Interviewer: The target is an MmcQ/YjbR family DNA-binding protein from an unclassified Salinibacterium: MLAPALETVLDDLPGAQPSYPFGPGTRVYKVGGRIFALCSDRGTSISLKCDPIESEGLRRAFPGITPGYHLNKQHWITVALDGNVPEDLVLELTASSYRLVFNALTRAQRAWVLANPHD

The starting binder is an antibody Fv: VH: QVQLVQSGGGVVQPRRSLRLSCAASGFRLSLTSMHWVRQAPGKGLEWVAVIILILGLIYYADSVKGRFTVSRDNSKNTLYLQMNSLRAEDTSVYYCARQRRLYDREDGRFYYSNTWGQGTLVTVSS VL: QPVLTQPPSASGSPGQRVTISCSGSSSNIGGNNVNWYQQLPGTAPKLLIYSNSNRPSGVPDRFSGSKSGTSASLAISGLQSEDEAVYYCAAPANSDSPYYVFGGGTKLTVL

Computed backbone of the complex, before any changes:
Amino acid sequence: MLAPALETVLDDLPGAQPSYPFGPGTRVYKVGGRIFALCSDRGTSISLKCDPIESEGLRRAFPGITPGYHLNKQHWITVALDGNVPEDLVLELTASSYRLVFNALTRAQRAWVLANPHD
Amino acid sequence: QVQLVQSGGGVVQPRRSLRLSCAASGFRLSLTSMHWVRQAPGKGLEWVAVIILILGLIYYADSVKGRFTVSRDNSKNTLYLQMNSLRAEDTSVYYCARQRRLYDREDGRFYYSNTWGQGTLVTVSS
Amino acid sequence: QPVLTQPPSASGSPGQRVTISCSGSSSNIGGNNVNWYQQLPGTAPKLLIYSNSNRPSGVPDRFSGSKSGTSASLAISGLQSEDEAVYYCAAPANSDSPYYVFGGGTKLTVL
Repeated sequence: MLAPALETVLDDLPGAQPSYPFGPGTRVYKVGGRIFALCSDRGTSISLKCDPIESEGLRRAFPGITPGYHLNKQHWITVALDGNVPEDLVLELTASSYRLVFNALTRAQRAWVLANPHD
Repeated sequence: QVQLVQSGGGVVQPRRSLRLSCAASGFRLSLTSMHWVRQAPGKGLEWVAVIILILGLIYYADSVKGRFTVSRDNSKNTLYLQMNSLRAEDTSVYYCARQRRLYDREDGRFYYSNTWGQGTLVTVSS
Repeated sequence: QPVLTQPPSASGSPGQRVTISCSGSSSNIGGNNVNWYQQLPGTAPKLLIYSNSNRPSGVPDRFSGSKSGTSASLAISGLQSEDEAVYYCAAPANSDSPYYVFGGGTKLTVL
């Protein structure tokens, strides 16, 4: 299972909707119908959207950060949750992924999410 | 345990300033959304500000816009409400609040809880 | 003159059902979800109903909410003495902003 701090953040992001479209092994989080996080069921990794330039720097700095598994490798990273990547960085990358996806929504979608964060 | 502890209230003259504090424990303030709500004595609730810290967005009620400012100190995990140019009609109990939700994987539902601070009385009188 | 209109009071006897109305406009209730808050005397408000009809953890199922058009309703069945409180509806002020407007509140008396 995911670390409590990470699961709390993911669940509390405005309009975040978890589901299991690939079965119980992977929890997928969407905002406005778009994926911003994929979590392994055992809490061993999380895949997040990331700016390509930032992704390159992160992957060089942290062996636990790799190109997105089964995702667009230029825009996604996979972060190992084995303690080698500091928890504060994991939380910040999760927030950044959410912001990238949220900011790419239409104006109407963003307004709806902000007005109705519990849906 | 999630907790919001408020401080900084008191009696103040019109046109003066006051800063309210809302110290959070049990969660990271910088990754959440927060509200300031006030209630004049014997009156109903009024939303003062909505703070969506993960997106860096802050919205103010028209009655306080330009006079009140929300800020935070992440190292102290504390939210502030700076109240300038205070008026008699700003006399209220001020609450900070957070609504929390958690997803339960086994039943597929969100479970909600809410946390309100204990309230801080601000009295603006001459 | 609150943006959302509630009756100022309501009453019922133990075991009865009571409903509290909340009237708004197309820009607030009509386009958005409604929350309800309970405020017991001398305490901070507590979220009772969110997104029109859902109950947070710890709220008994005798509390229910609904929305139709520009109006919302809170129903309390099996009324108990501890339900004596002020009840507020709340909705986003319009579909473009996340801040809420409250109804004027309804003081519920259990007879």

Where is the site?

Designer: It spans acidic D11 and D12, nearby P18, a hydrophobic patch around L13, Y98 and F102, and the tail from L114 onward. All structures and binding outcomes here are predicted, not measured. Numbering is sequential along each chain; H: and L: mark the binder's heavy and light chains, and target residues have no prefix.

Interviewer: The first round makes R to N at position H:101 and P to F at L:98. The arginine hydrogen-bonds to the D11 and A16 backbone; the proline rests against L114. How is the bound state affected?

Designer: It is predicted to be greatly destabilised, with no reliable pose. Asparagine may be too short to reach that backbone, though either mutation could be responsible.

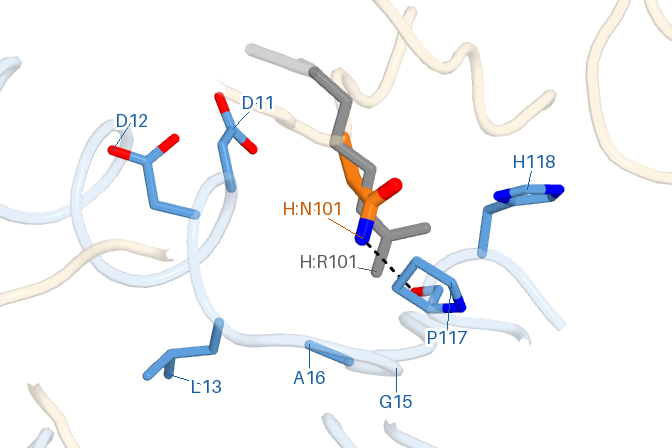
R to N at H:101 near D11, D12 and A16, with the old side chain gray, the new orange and target residues blue. The close-ups each come from a single predicted structure, whose polar contacts are dashed; the text follows the consensus of the predictions, so the two can differ.

Interviewer: Is Y to F at H:103, with G to A at L:31, harmful or helpful? The tyrosine meets P18 and bonds to D11 through backbone; the glycine grazes W112.

Designer: Neither, the prediction suggests. Those contacts persist, so the hydroxyl seems dispensable.

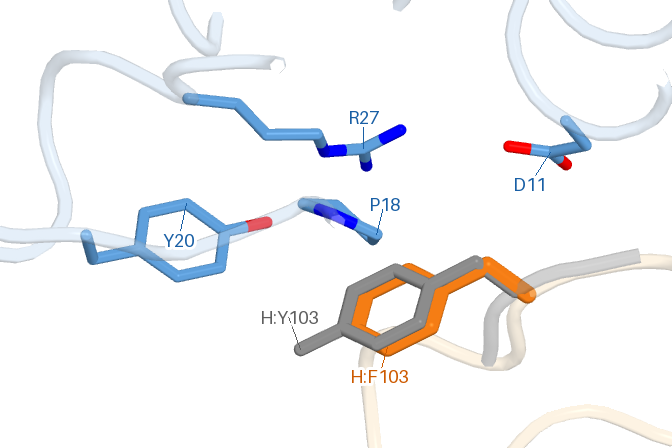
Y to F at H:103 near D11 and P18.

Interviewer: Consider I to F at H:54 and N to R at L:33. The isoleucine nestles against L13, A95 and Y98; the asparagine hydrogen-bonds to N116 and D119. Better or worse than the running best?

Designer: Worse; predicted binding drops. Although the arginine gains a salt bridge to D119, the phenylalanine trades Y98 for V9, perhaps fitting the patch poorly.

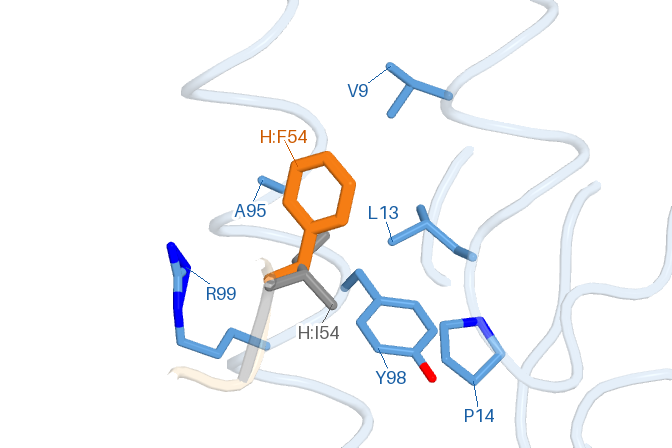
I to F at H:54 near V9, L13 and Y98.

Interviewer: Next come L to I at H:31, I to P at H:52, and Y to L at both H:59 and H:103. H:L31 touches V9 and L91, H:I52 and marginally H:Y59 touch L114, and H:Y103 meets D11 and P18. Does binding improve?

Designer: No, it is computed to be far worse, without a dependable pose. Proline might distort CDR-H2, but no mutation is isolated.

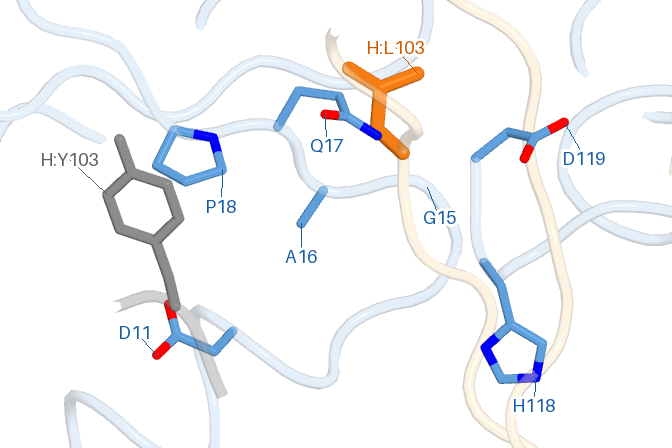
Y to L at H:103, overlaid on the earlier pose near D11 and P18.

Interviewer: How does the bound state respond to Y to F at H:103, Y to R at H:112, S to W at L:95 and Y to T at L:100? H:Y103 meets D11 and P18, H:Y112 bonds to the H118 backbone, and both light-chain residues skim A115.

Designer: Its predicted stability barely changes. Hydrogen bonds to D11, D12 and H118 disappear, while L:W95 meets A111 and H:R105 switches from D41 to E7 and D11. Gains may offset losses.

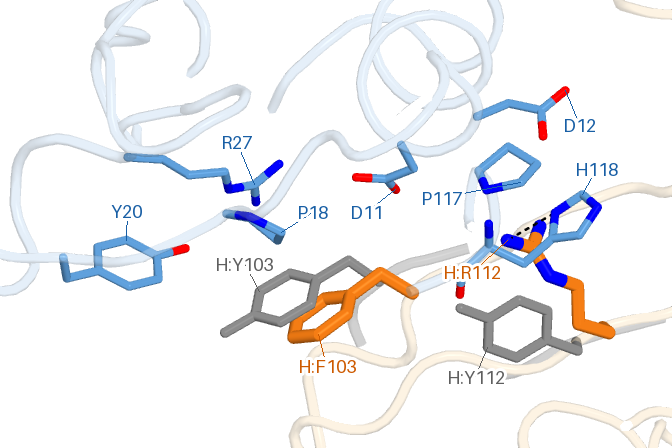
Y to F at H:103 and Y to R at H:112 near D11, P18 and H118.

Interviewer: Is I to V at H:54, with P to R at L:92, harmful or helpful? The isoleucine occupies the hydrophobic patch; the proline lies against A115.

Designer: Helpful, by prediction, and this becomes the running best. Valine keeps the patch contacts and adds P14, while arginine hydrogen-bonds to the L114 and A115 backbone. Either gain could outweigh the contacts lost at N116, H118 and D119.

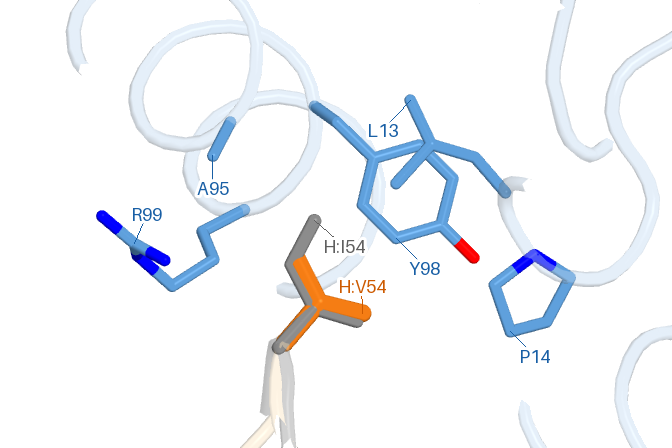
I to V at H:54 near L13, P14 and Y98.

Interviewer: Suppose I order T to L at H:32 with R to L at H:101. Both old residues hydrogen-bond to D12, the arginine also to the D11, A16 and P117 backbone. Better or worse?

Designer: Much worse; expected binding collapses, and no trustworthy pose emerges. Leucine side chains cannot hydrogen-bond, which probably matters here.

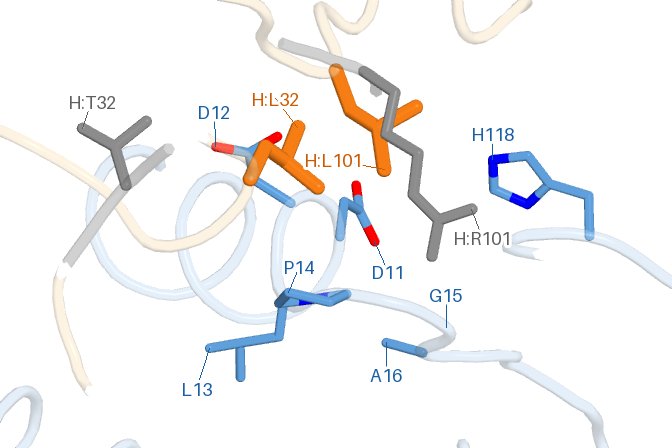
R to L at H:101 and T to L at H:32, overlaid on the earlier pose near D11 and D12.

Interviewer: Does D to L at H:107, with N to Y at L:54, improve binding? Neither old residue consistently touches the target.

Designer: Yes, in the prediction, and both carry forward. Neither new residue makes steady contact. H:R28 gains a salt bridge to E92, and packing at L91 and A115 fades, so the contacts offer no clear explanation.

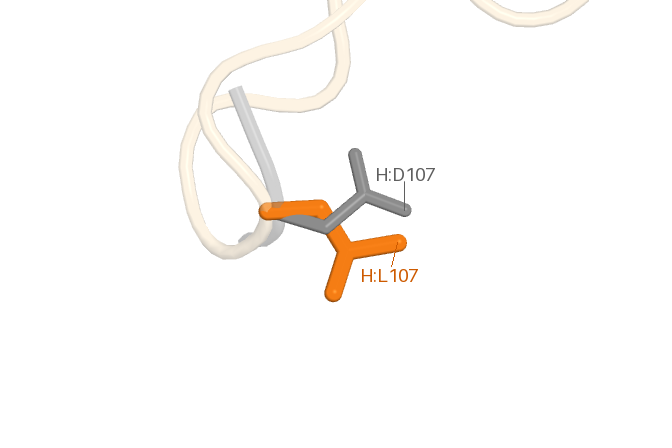
D to L at H:107, with no target residue close enough to draw.

Interviewer: What do Y to N at H:59 and F to L at H:110 do to the bound state? The tyrosine brushes L114; the phenylalanine presses against D11 and P18.

Designer: The modelled complex is strongly destabilised and its pose uncertain. Either aromatic ring may provide support that its replacement cannot.

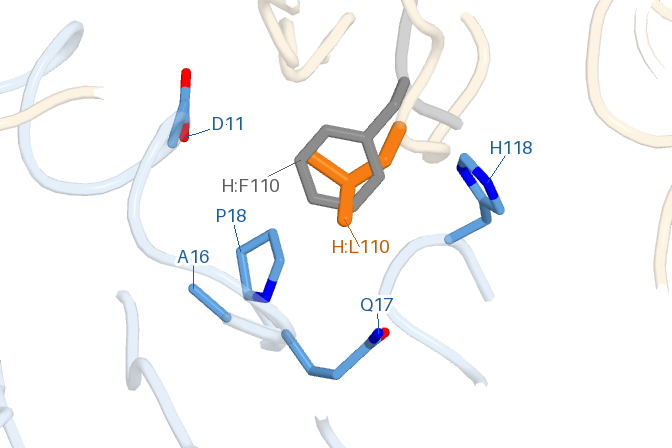
F to L at H:110 near D11 and P18.

Interviewer: Is T to K at H:32, with Y to L at H:59, harmful or helpful? The old residues now just graze D12 and L114, respectively.

Designer: Very harmful, by prediction, even though lysine forms a salt bridge with D12. H:L59 makes no steady contact, H:R28 loses E92, and H:R105 stops packing against R27. Crowding at H:32 or losing the tyrosine could be responsible.

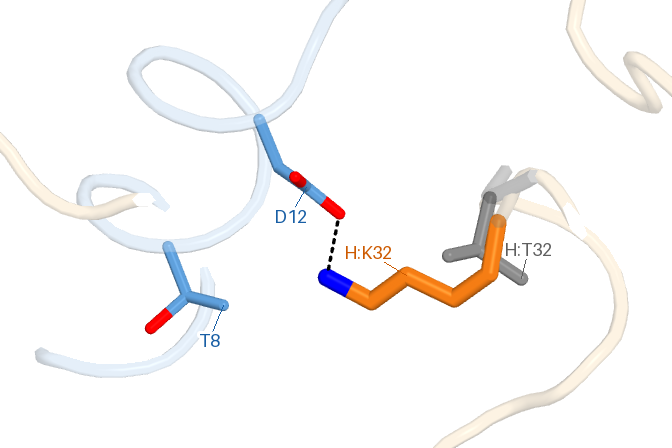
T to K at H:32 near T8 and D12.

Interviewer: Take R to P at H:109, which has no steady contact, and S to I at L:95, which skims A115 and N116. Better or worse than the running best?

Designer: Far worse; predicted binding falls and no pose is convincing. Proline may restrict the CDR-H3 backbone unfavorably.

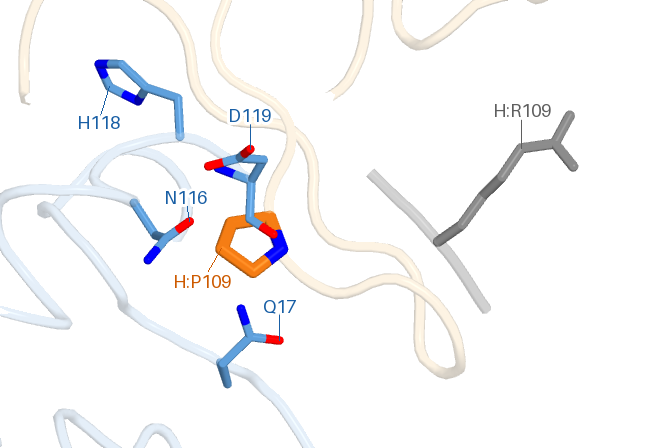
R to P at H:109, overlaid on the earlier pose near Q17 and D119.

Interviewer: Does R to K at H:105, with D to N at L:96, improve binding? The arginine contacts Y20, R27 and D41; the aspartate brushes A115.

Designer: No, it is computed as roughly neutral, and neither is kept. Asparagine still brushes A115. Lysine retains Y20 packing and the D41 salt bridge, losing a hydrogen bond but also the close approach to positive R27, possibly an even trade.

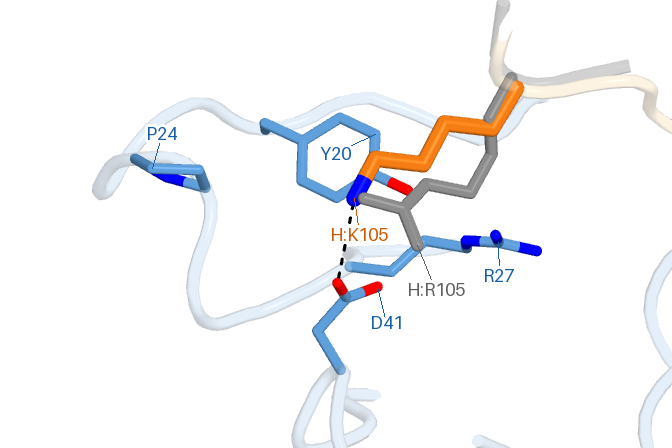
R to K at H:105 near Y20, R27 and D41.

Interviewer: Now T to S at H:32, S to T at H:33, Y to F at H:103 and S to I at L:95. The tyrosine meets D11 and P18; the others lightly touch D12, P14 and the tail, respectively. What happens to the bound state?

Designer: It is predicted to be stabilised, giving a new running best. H:S32 loses its faint contact and little else changes, so the contacts leave the gain unexplained.

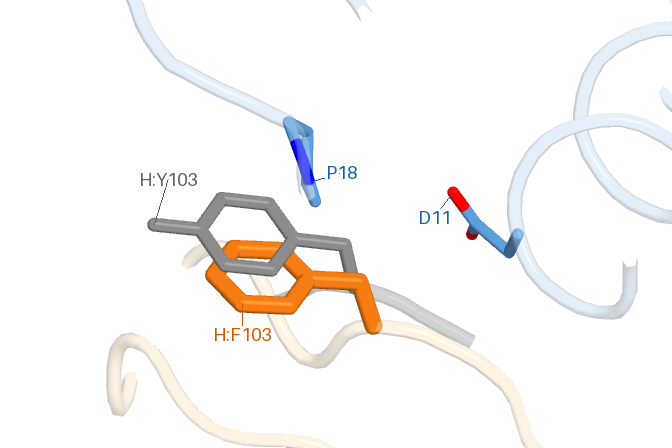
Y to F at H:103 beside D11 and P18.

Interviewer: Is R to P at H:109, with N to D at L:33, harmful or helpful? The arginine has no regular target partner; the asparagine now grazes D119.

Designer: Severely harmful in the model, leaving no reliable pose. Proline may distort the loop, and aspartate could repel D119.

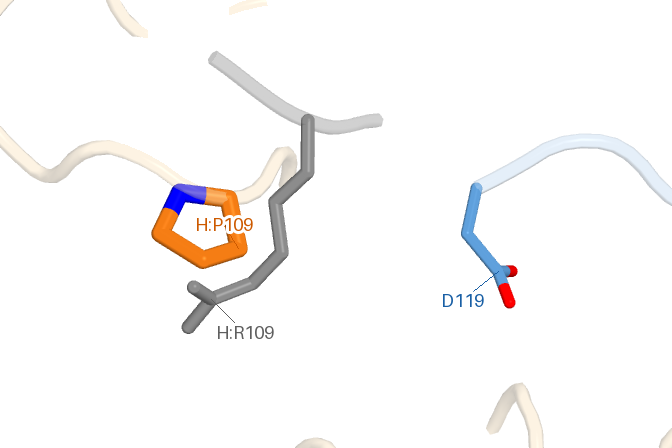
R to P at H:109, overlaid on the earlier pose near D119.

Interviewer: This round restores starting residues: T to S at H:33, V to I at H:54, R to P at L:92 and I to S at L:95. Valine contacts L13, P14 and Y98, threonine skims P14, and the light-chain pair skim A115. Better or worse?

Designer: Worse; expected binding drops. Isoleucine touches A95 but loses P14 and Y98, and H:S33 also leaves P14. Valine may fit better, though the reversals cannot be separated.

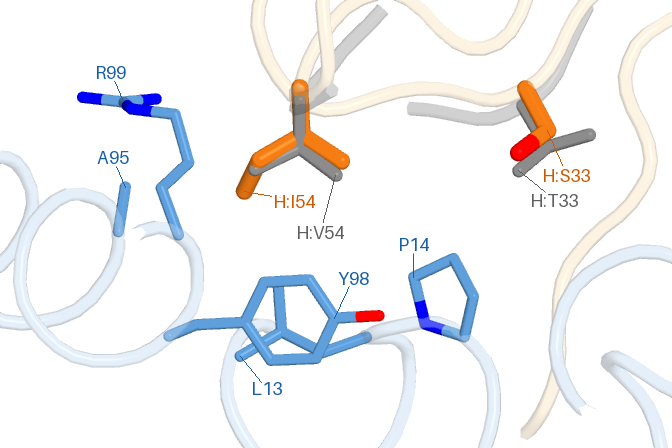
V to I at H:54 and T to S at H:33 near P14, A95 and Y98.

Interviewer: Do V to A at H:54, L to F at H:55, F to L at H:110 and D to E at L:96 improve binding? The first two cover the hydrophobic patch, H:F110 meets P18, and L:D96 brushes A111 and A115.

Designer: No, predicted binding is far worse, with no credible pose. Resizing several packing residues together probably spoils the fit.

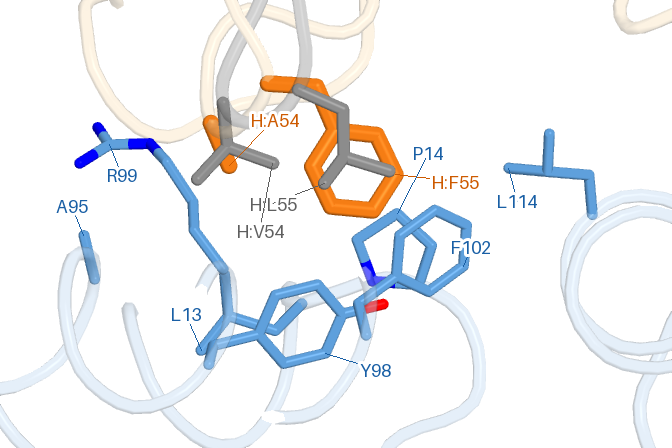
L to F at H:55 and V to A at H:54 near L13, Y98 and F102.

Interviewer: How do R to P at H:109 and Y to D at L:99 affect the bound state? Neither old residue steadily contacts the target.

Designer: It is computed to be greatly destabilised, with the pose unresolved. This proline fares badly alongside three different mutations, suggesting that loop shape matters even without direct contact.

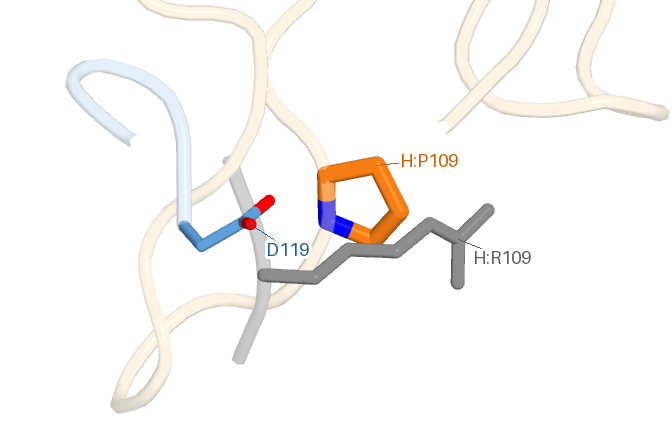
R to P at H:109 near D119.

Interviewer: Which design is best overall?

Designer: The one from round thirteen, predicted to bind far better than the start. It carries H:S32, H:T33, H:V54, H:F103, H:L107, L:Y54, L:R92 and L:I95: VH: QVQLVQSGGGVVQPRRSLRLSCAASGFRLSLSTMHWVRQAPGKGLEWVAVIILVLGLIYYADSVKGRFTVSRDNSKNTLYLQMNSLRAEDTSVYYCARQRRLFDRELGRFYYSNTWGQGTLVTVSS VL: QPVLTQPPSASGSPGQRVTISCSGSSSNIGGNNVNWYQQLPGTAPKLLIYSNSYRPSGVPDRFSGSKSGTSASLAISGLQSEDEAVYYCAARANIDSPYYVFGGGTKLTVL

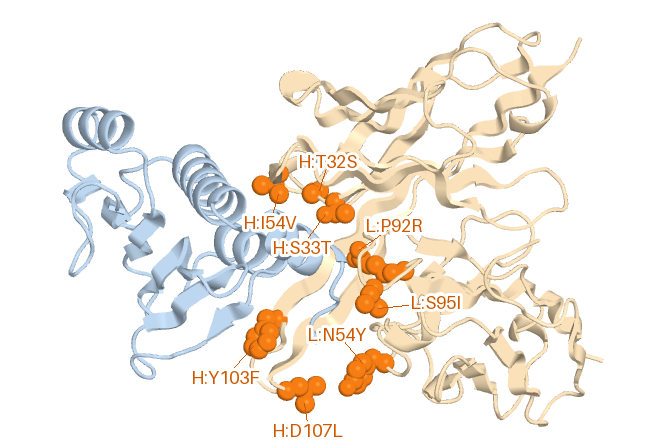
The final complex, target pale blue and binder pale orange, with side chains that differ from the start as orange spheres.

Interviewer: What does this target want from a binder?

Designer: The predictions favor an interface carried by the heavy chain. Aliphatic H:V54 and H:L55 cover the hydrophobic patch, while H:I52 and H:L57 meet L114. Long, hydrogen-bonding H:R101 reaches the D11 and A16 backbone, aromatic H:F103 and H:F110 lie against P18, and H:Y112 bonds to the H118 backbone. Positive side chains suit the acidic spots, with H:R28 at D88 and H:R105 at E7 and D11.

Since mutations always come in groups, the cautions are inferences. The predictions favor keeping arginine at H:101, aromatic rings at H:59 and H:110, and small side chains at H:32, while avoiding a bulky ring at H:54 and proline at H:109.